# Shaping a minibinder for a nucleoside triphosphate pyrophosphohydrolase family protein

The target belongs to the nucleoside triphosphate pyrophosphohydrolase family, and the chain used here may be one domain of it.

Target sequence: MIDIDFYLNHVRLFRSMTGLSLDAGADANHALHLSLLVEEMDEFLAADTLADRADALADTVTVACGYLLDAGDNCRADVLRIVENCQRTADAWGIDLPGAFLLVHESNMSKLVLGDAELRATLAKYDAEGVGLDVRHVGEQLGIPVMAVYAAQDGRYPRGKLLKGATYHQPAWDRVGVWQR

Starting binder: RDRDRDETRDERRRRRRRKAILELISLVYEVGRRHMKSEEMRELRRDMPEVVRNIDRLEEAIRMLRSML

The target's site is helical, with hydrophobic residues such as Val38, Met41, Phe44, Ile82 and Trp93 alongside charged ones such as Asp27, Asp42, Asp78 and Arg88. The binder meets it with three helices. All structures and outcomes below are a structural model's predictions, plausible but untested by experiment.

## 1. Ala20→Val, Leu44→Val, Arg57→Asp

With one change in each helix, this mutant ranks far worse than the starting design, our first incumbent. The original side chains meet target Thr89, Ala31 and Asp42, respectively. No reliable pose emerges. Replacing Asp42's salt-bridge partner with another acid could cause repulsion, but the other changes may share the blame.

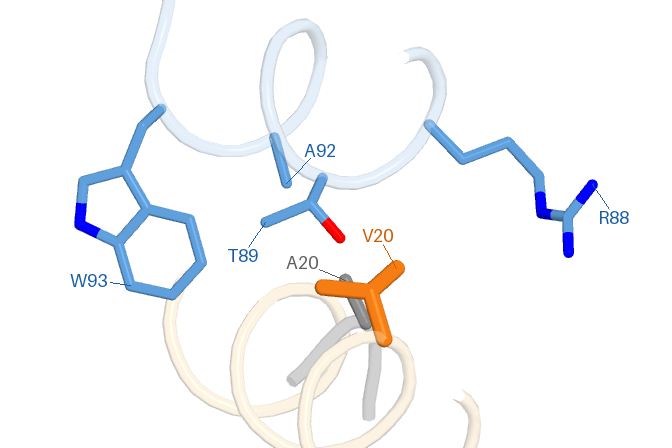
Ala20→Val near target Thr89 and Ala92, with the old side chain gray, the new one orange and target residues blue. Dashes in these pictures mark polar contacts in a single prediction; the text counts only contacts that most of the models share.

## 2. Leu24→Ile

Isoleucine here in helix 1 ranks worse. Leucine rests against target Met41, Asn85 and Cys86; isoleucine keeps these and adds Phe44 and Thr89. However, binder Arg17 loses its hydrogen bond to the backbone of target Ala92 and approaches the target's like-charged Arg53. Branching nearer the backbone may shift how the helix sits.

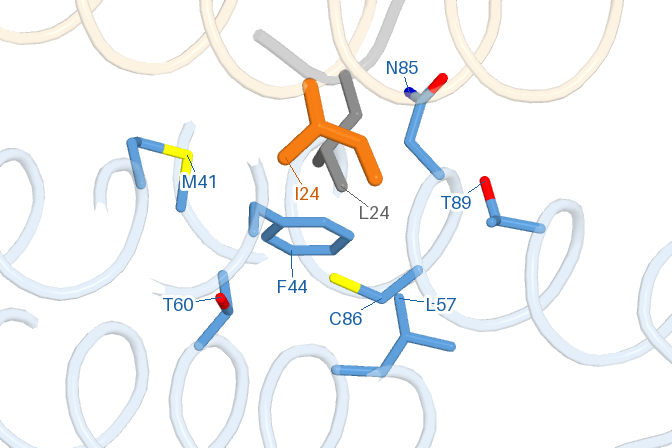
Leu24→Ile among target Met41, Phe44, Asn85, Cys86 and Thr89.

## 3. Arg17→Leu, Val31→Ile, Val51→Thr

Together these rank worse than the incumbent. Binder Leu17 still touches target Ala92 and Trp93, but its side chain cannot form the hydrogen bond, a plausible cost. Binder Ile31 adds target Ile82 to its Asp78 contact, while Thr51 in helix 3 stays against target Ser35.

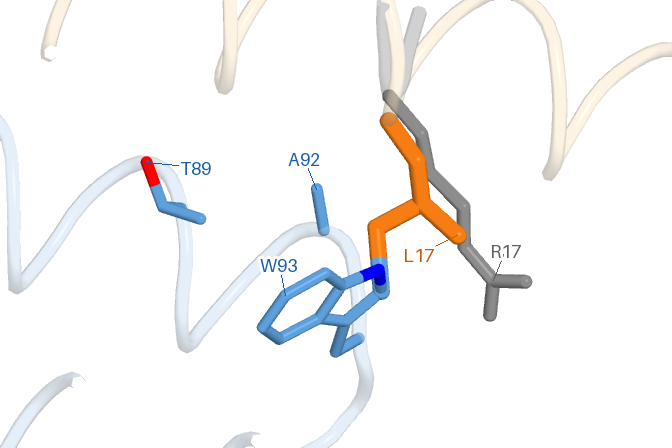
Arg17→Leu beside target Ala92 and Trp93.

## 4. Glu40→Arg

Reversing this loop charge leaves the ranking about the same, so the incumbent stays. Glutamate sat near the similarly negative target Asp27, whereas arginine forms a salt bridge with it. Perhaps water screens this pair enough that its charge matters little.

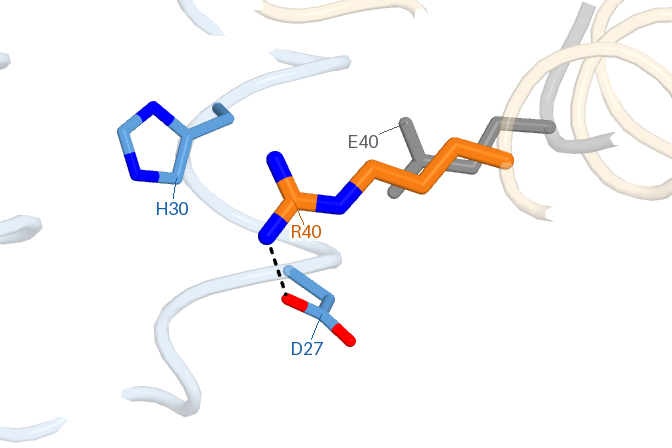
Glu40→Arg near target Asp27 and His30.

## 5. Glu23→Phe

This single helix 1 change ranks far worse. Glutamate only grazes target Asn85, yet the mutant has no dependable placement. That slight contact does not explain the drop, though a bulky ring may suit these polar surroundings poorly.

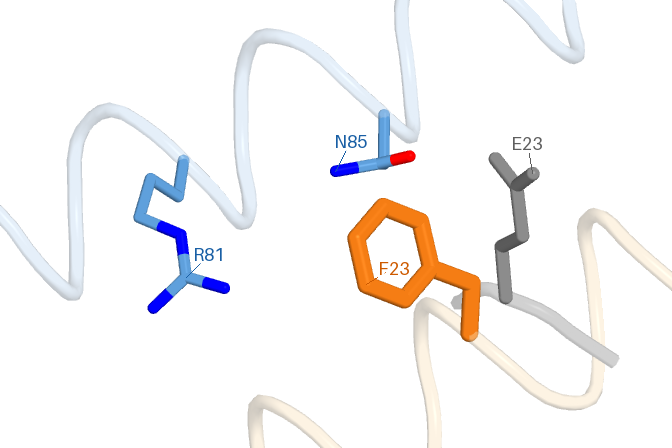
Glu23→Phe beside target Arg81 and Asn85.

## 6. Arg17→Gln

Glutamine ranks better, and this mutant becomes the incumbent. Like arginine, it lies against target Ala92 and Trp93 and hydrogen-bonds to the Ala92 backbone. Unchanged contacts leave the gain unexplained; possibly a shorter, neutral side chain makes the same bond at less cost.

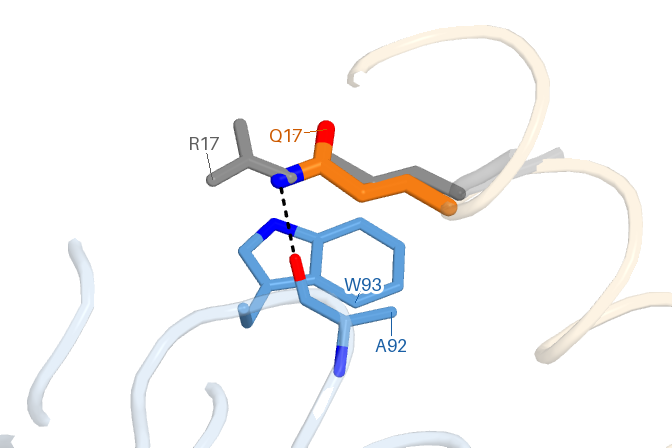
Arg17→Gln next to target Ala92 and Trp93.

## 7. Leu27→Ala, His35→Tyr, Asn54→Asp

The mutant ranks better, and all three changes carry forward. In helix 1, Ala27 retains contact with target Arg81 and Ile82. Binder Tyr35 gives up histidine's hydrogen bond to target Asp78, but extends from target His30 onto Ala31 and Leu34. In helix 3, Asp54 stays against target Val38 and gains a hydrogen bond to Ser35. Either the broader ring contact or the new bond could help.

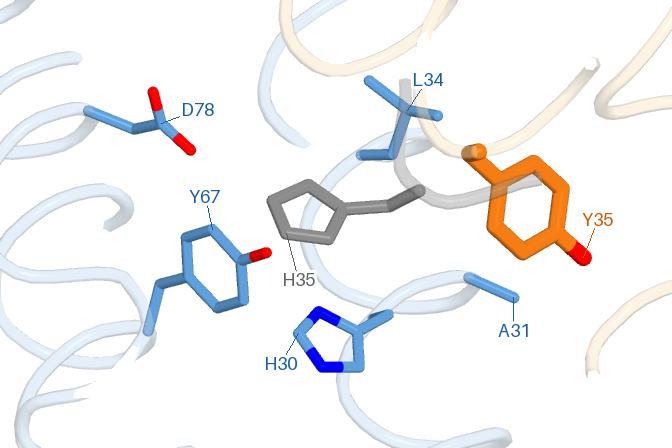
His35→Tyr among target His30, Ala31, Leu34 and Asp78.

## 8. Ala27→Leu, Val31→Ala, Met36→Leu

These helix 1 changes rank better and give a new incumbent. Restored Leu27 reaches target Asn85 as well as Arg81 and Ile82. Binder Ala31 keeps target Asp78 but loses Leu34, and binder position 36 has no persistent contact before or after. Elsewhere, binder Glu23 gains contact with target Asn85 and a salt bridge to Arg88, while binder Met48 meets target Leu32. The interface may settle more comfortably, though no single change can be credited.

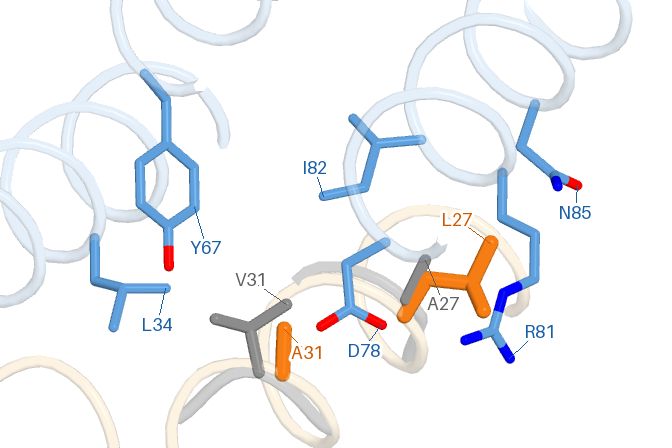
Ala27→Leu and Val31→Ala near target Leu34, Asp78, Arg81, Ile82 and Asn85.

## 9. Ile21→Val, Glu23→Gly, Leu27→Ala

Trimming these three side chains ranks about level with the incumbent, which is retained. Binder Val21 still meets target Phe44 and Trp93. Binder Gly23 forfeits the bridge to target Arg88, and binder Ala27 and Leu24 lose target Asn85 and Ile82, respectively. Those contacts appear dispensable in this combination.

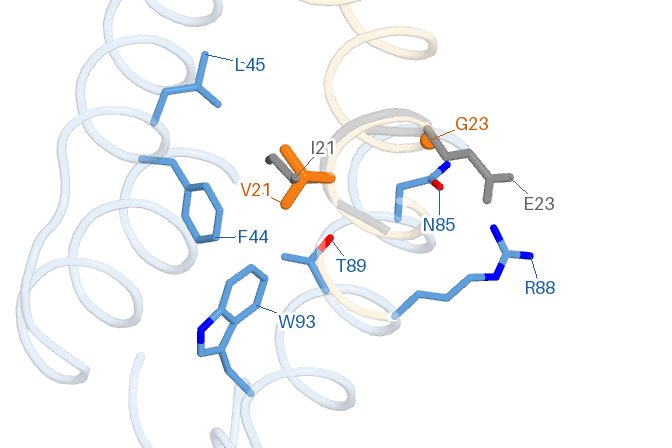
Ile21→Val and Glu23→Gly near target Phe44, Asn85, Arg88 and Trp93.

## 10. Glu50→His

This helix 3 change makes no real difference to the ranking and is not kept. Glutamate has no lasting target contact, and histidine merely brushes target Ser35. Binder Glu23 and Met48 lose their recently gained contacts, suggesting that these contribute little.

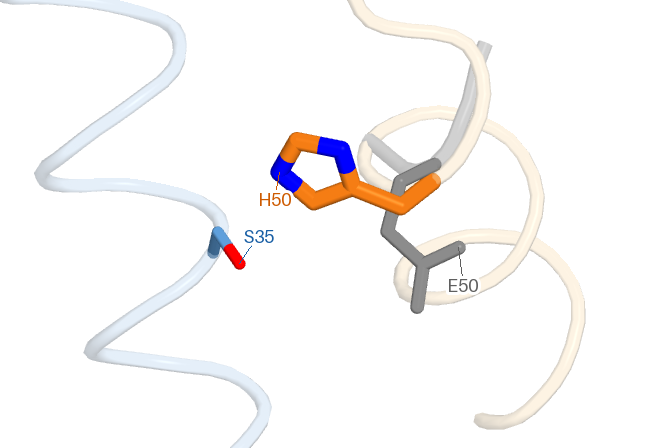
Glu50→His beside target Ser35.

## 11. Glu23→Gln, Leu24→Gln, Ile25→Pro

The combination ranks far worse, with no convincing pose. In the incumbent, Glu23 pairs with target Arg88, Leu24 covers target Met41, Ile82, Asn85 and Cys86, and Ile25 meets target Met41 and Leu45. Glutamine at 24 would bring a polar group into largely oily surroundings, while proline probably distorts helix 1.

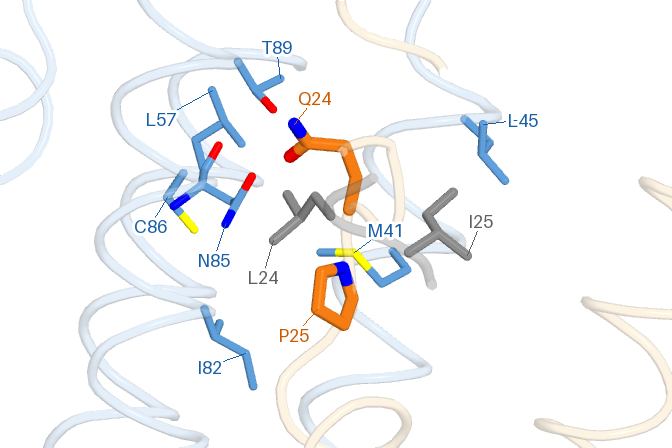
Leu24→Gln and Ile25→Pro, laid onto the earlier design's pose, near target Met41, Leu45, Ile82 and Cys86.

## 12. Arg16→Pro, Leu27→Met, Leu58→Ile

This mutant also ranks far worse and cannot be placed reliably. Binder Arg16 hardly reached target Ala92, Leu27 lay on target Arg81, Ile82 and Asn85, and Leu58 met target Val38. Proline is a suspect because it interrupts helical hydrogen bonding even at the interface's margin, but its effect is not isolated.

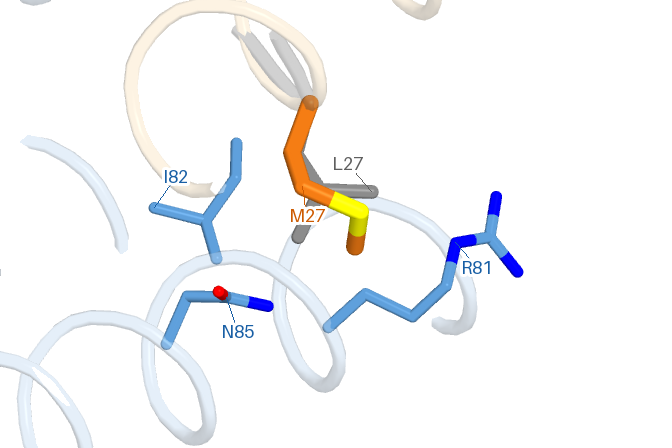
Leu27→Met beside target Arg81, Ile82 and Asn85.

## 13. Ala20→Gly, Ile25→Gly, Leu44→Phe

The result ranks far worse, and its pose is uncertain. The glycines remove side chains that rested on target Thr89, Met41 and Leu45, and may loosen helix 1. In helix 2, phenylalanine may be too large for leucine's place against target Asp27 and Ala31.

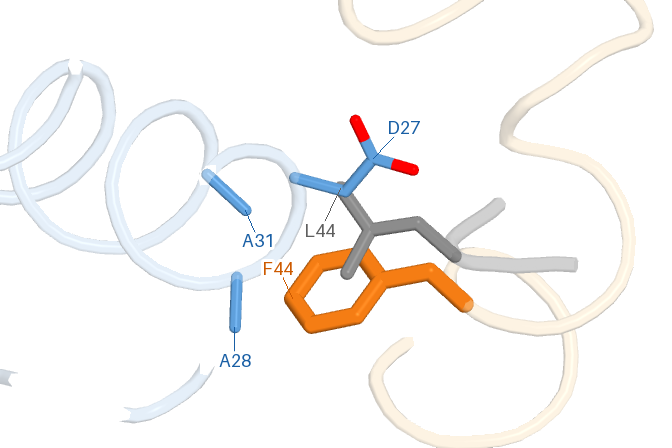
Leu44→Phe near target Asp27, Ala28 and Ala31.

## 14. Ala20→Asn, Arg34→Leu, Tyr35→Asn

Here the mutant ranks far worse and adopts a different pose. Binder position 20 loses its packing and backbone hydrogen bond with target Thr89, and position 34 loses its salt bridge to target Asp78. Position 35 leaves target His30 and Leu34, only skimming Arg53. Losing holds at separate points along helix 1 may allow the move.

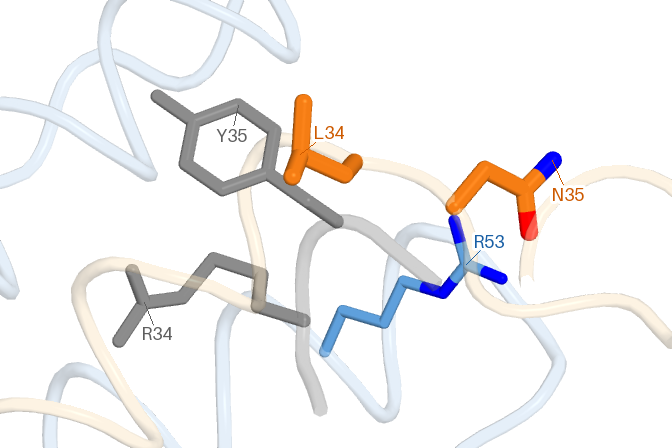
Tyr35→Asn and Arg34→Leu with target Arg53, the old binder laid onto the new pose.

## 15. Ile25→Val, Tyr35→Arg, Leu58→Asn

This trio ranks far worse. Binder Arg35 keeps target His30 and trades Leu34 for Cys75, a hydrogen bond to the Asn74 backbone and a salt bridge with Asp78. Meanwhile, binder Val25 loses target Leu45, Asn58 loses target Val38, and Ile21 exchanges target Trp93 for Leu45. The new polar bonds apparently cannot repay the lost hydrophobic packing.

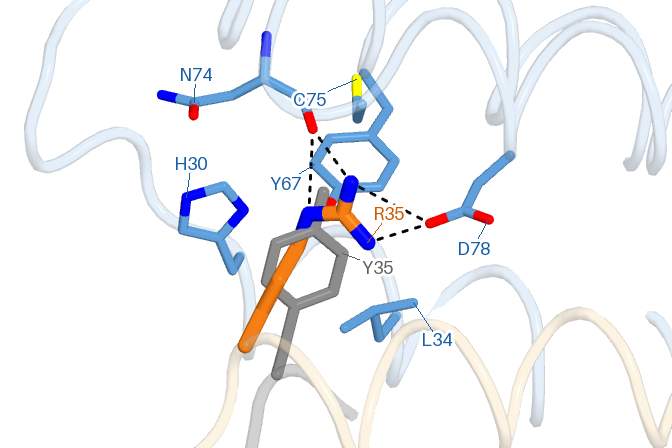
Tyr35→Arg among target His30, Leu34, Asn74, Cys75 and Asp78.

## 16. Leu44→Trp, Val51→Ile, Asp54→His

Enlarging these residues in helices 2 and 3 ranks far worse. Binder Trp44 meets target Ala28 instead of Asp27 and Ala31. Binder Ile51 adds target Leu34 and Ser35, and His54 adds target Glu39 while keeping its hydrogen bond. However, binder Ile25 loses target Leu45 and Glu23 loses its partners, so the extra bulk may disturb the seating of helix 1.

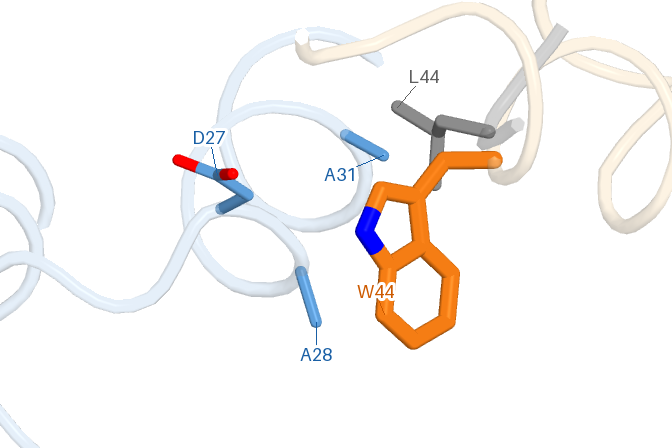
Leu44→Trp beside target Asp27, Ala28 and Ala31.

## 17. Ile21→His, Val28→Phe, Met48→Trp

With these three rings, the mutant ranks far worse and has no trustworthy pose. Binder Ile21 had touched target Phe44 and Trp93, Val28 had nestled against target Leu37, Met41 and Ile82, and loop residue Met48 had met target Leu32. Crowding is plausible, as is a cost for burying polar histidine.

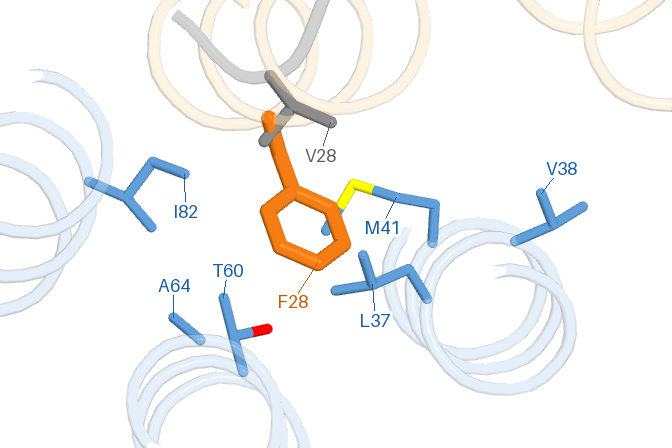
Val28→Phe among target Leu37, Val38, Met41 and Ile82.

## What this target wants from a binder

The best design is mutant 8, which ranks far better than the start and has a confidently predicted interface. It carries Arg17→Gln, Val31→Ala, His35→Tyr, Met36→Leu and Asn54→Asp.

Final binder: RDRDRDETRDERRRRRQRKAILELISLVYEAGRRYLKSEEMRELRRDMPEVVRDIDRLEEAIRMLRSML

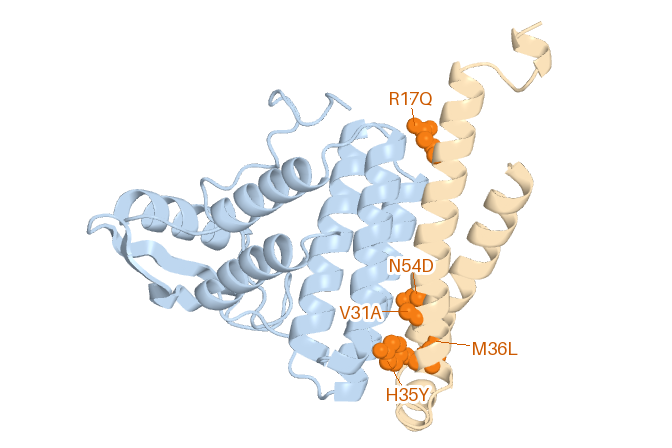
The final complex, with the target pale blue, the binder pale orange and side chains that differ from the start as orange spheres.

The predictions favor an unbroken helix 1 with an aliphatic face: small Ala20 against target Thr89, followed by Ile21, Leu24, Ile25 and Val28 over the target's patch around Met41, Phe44, Ile82 and Trp93. Binder Leu44 and Leu58 extend that packing to target Ala31 and Val38.

Around this core, they favor glutamine at binder position 17, bonding to the target's Ala92 backbone, the only gain traced to a single change. Binder Tyr35 and Asp54, and likewise Ala31 and Leu36, are supported only as parts of combinations. Binder Arg34 and Arg57 complement target Asp78 and Asp42, though neither is tested alone. Binder position 27 accepts leucine or alanine, and positions 40 and 50 tolerate the changes tried.

The predictions argue against phenylalanine at binder position 23 and isoleucine at 24. With less certainty about individual causes, they also discourage prolines in helix 1, glycine or polar groups in the hydrophobic face, large rings at 28 and 44, and new salt bridges bought at the expense of packing.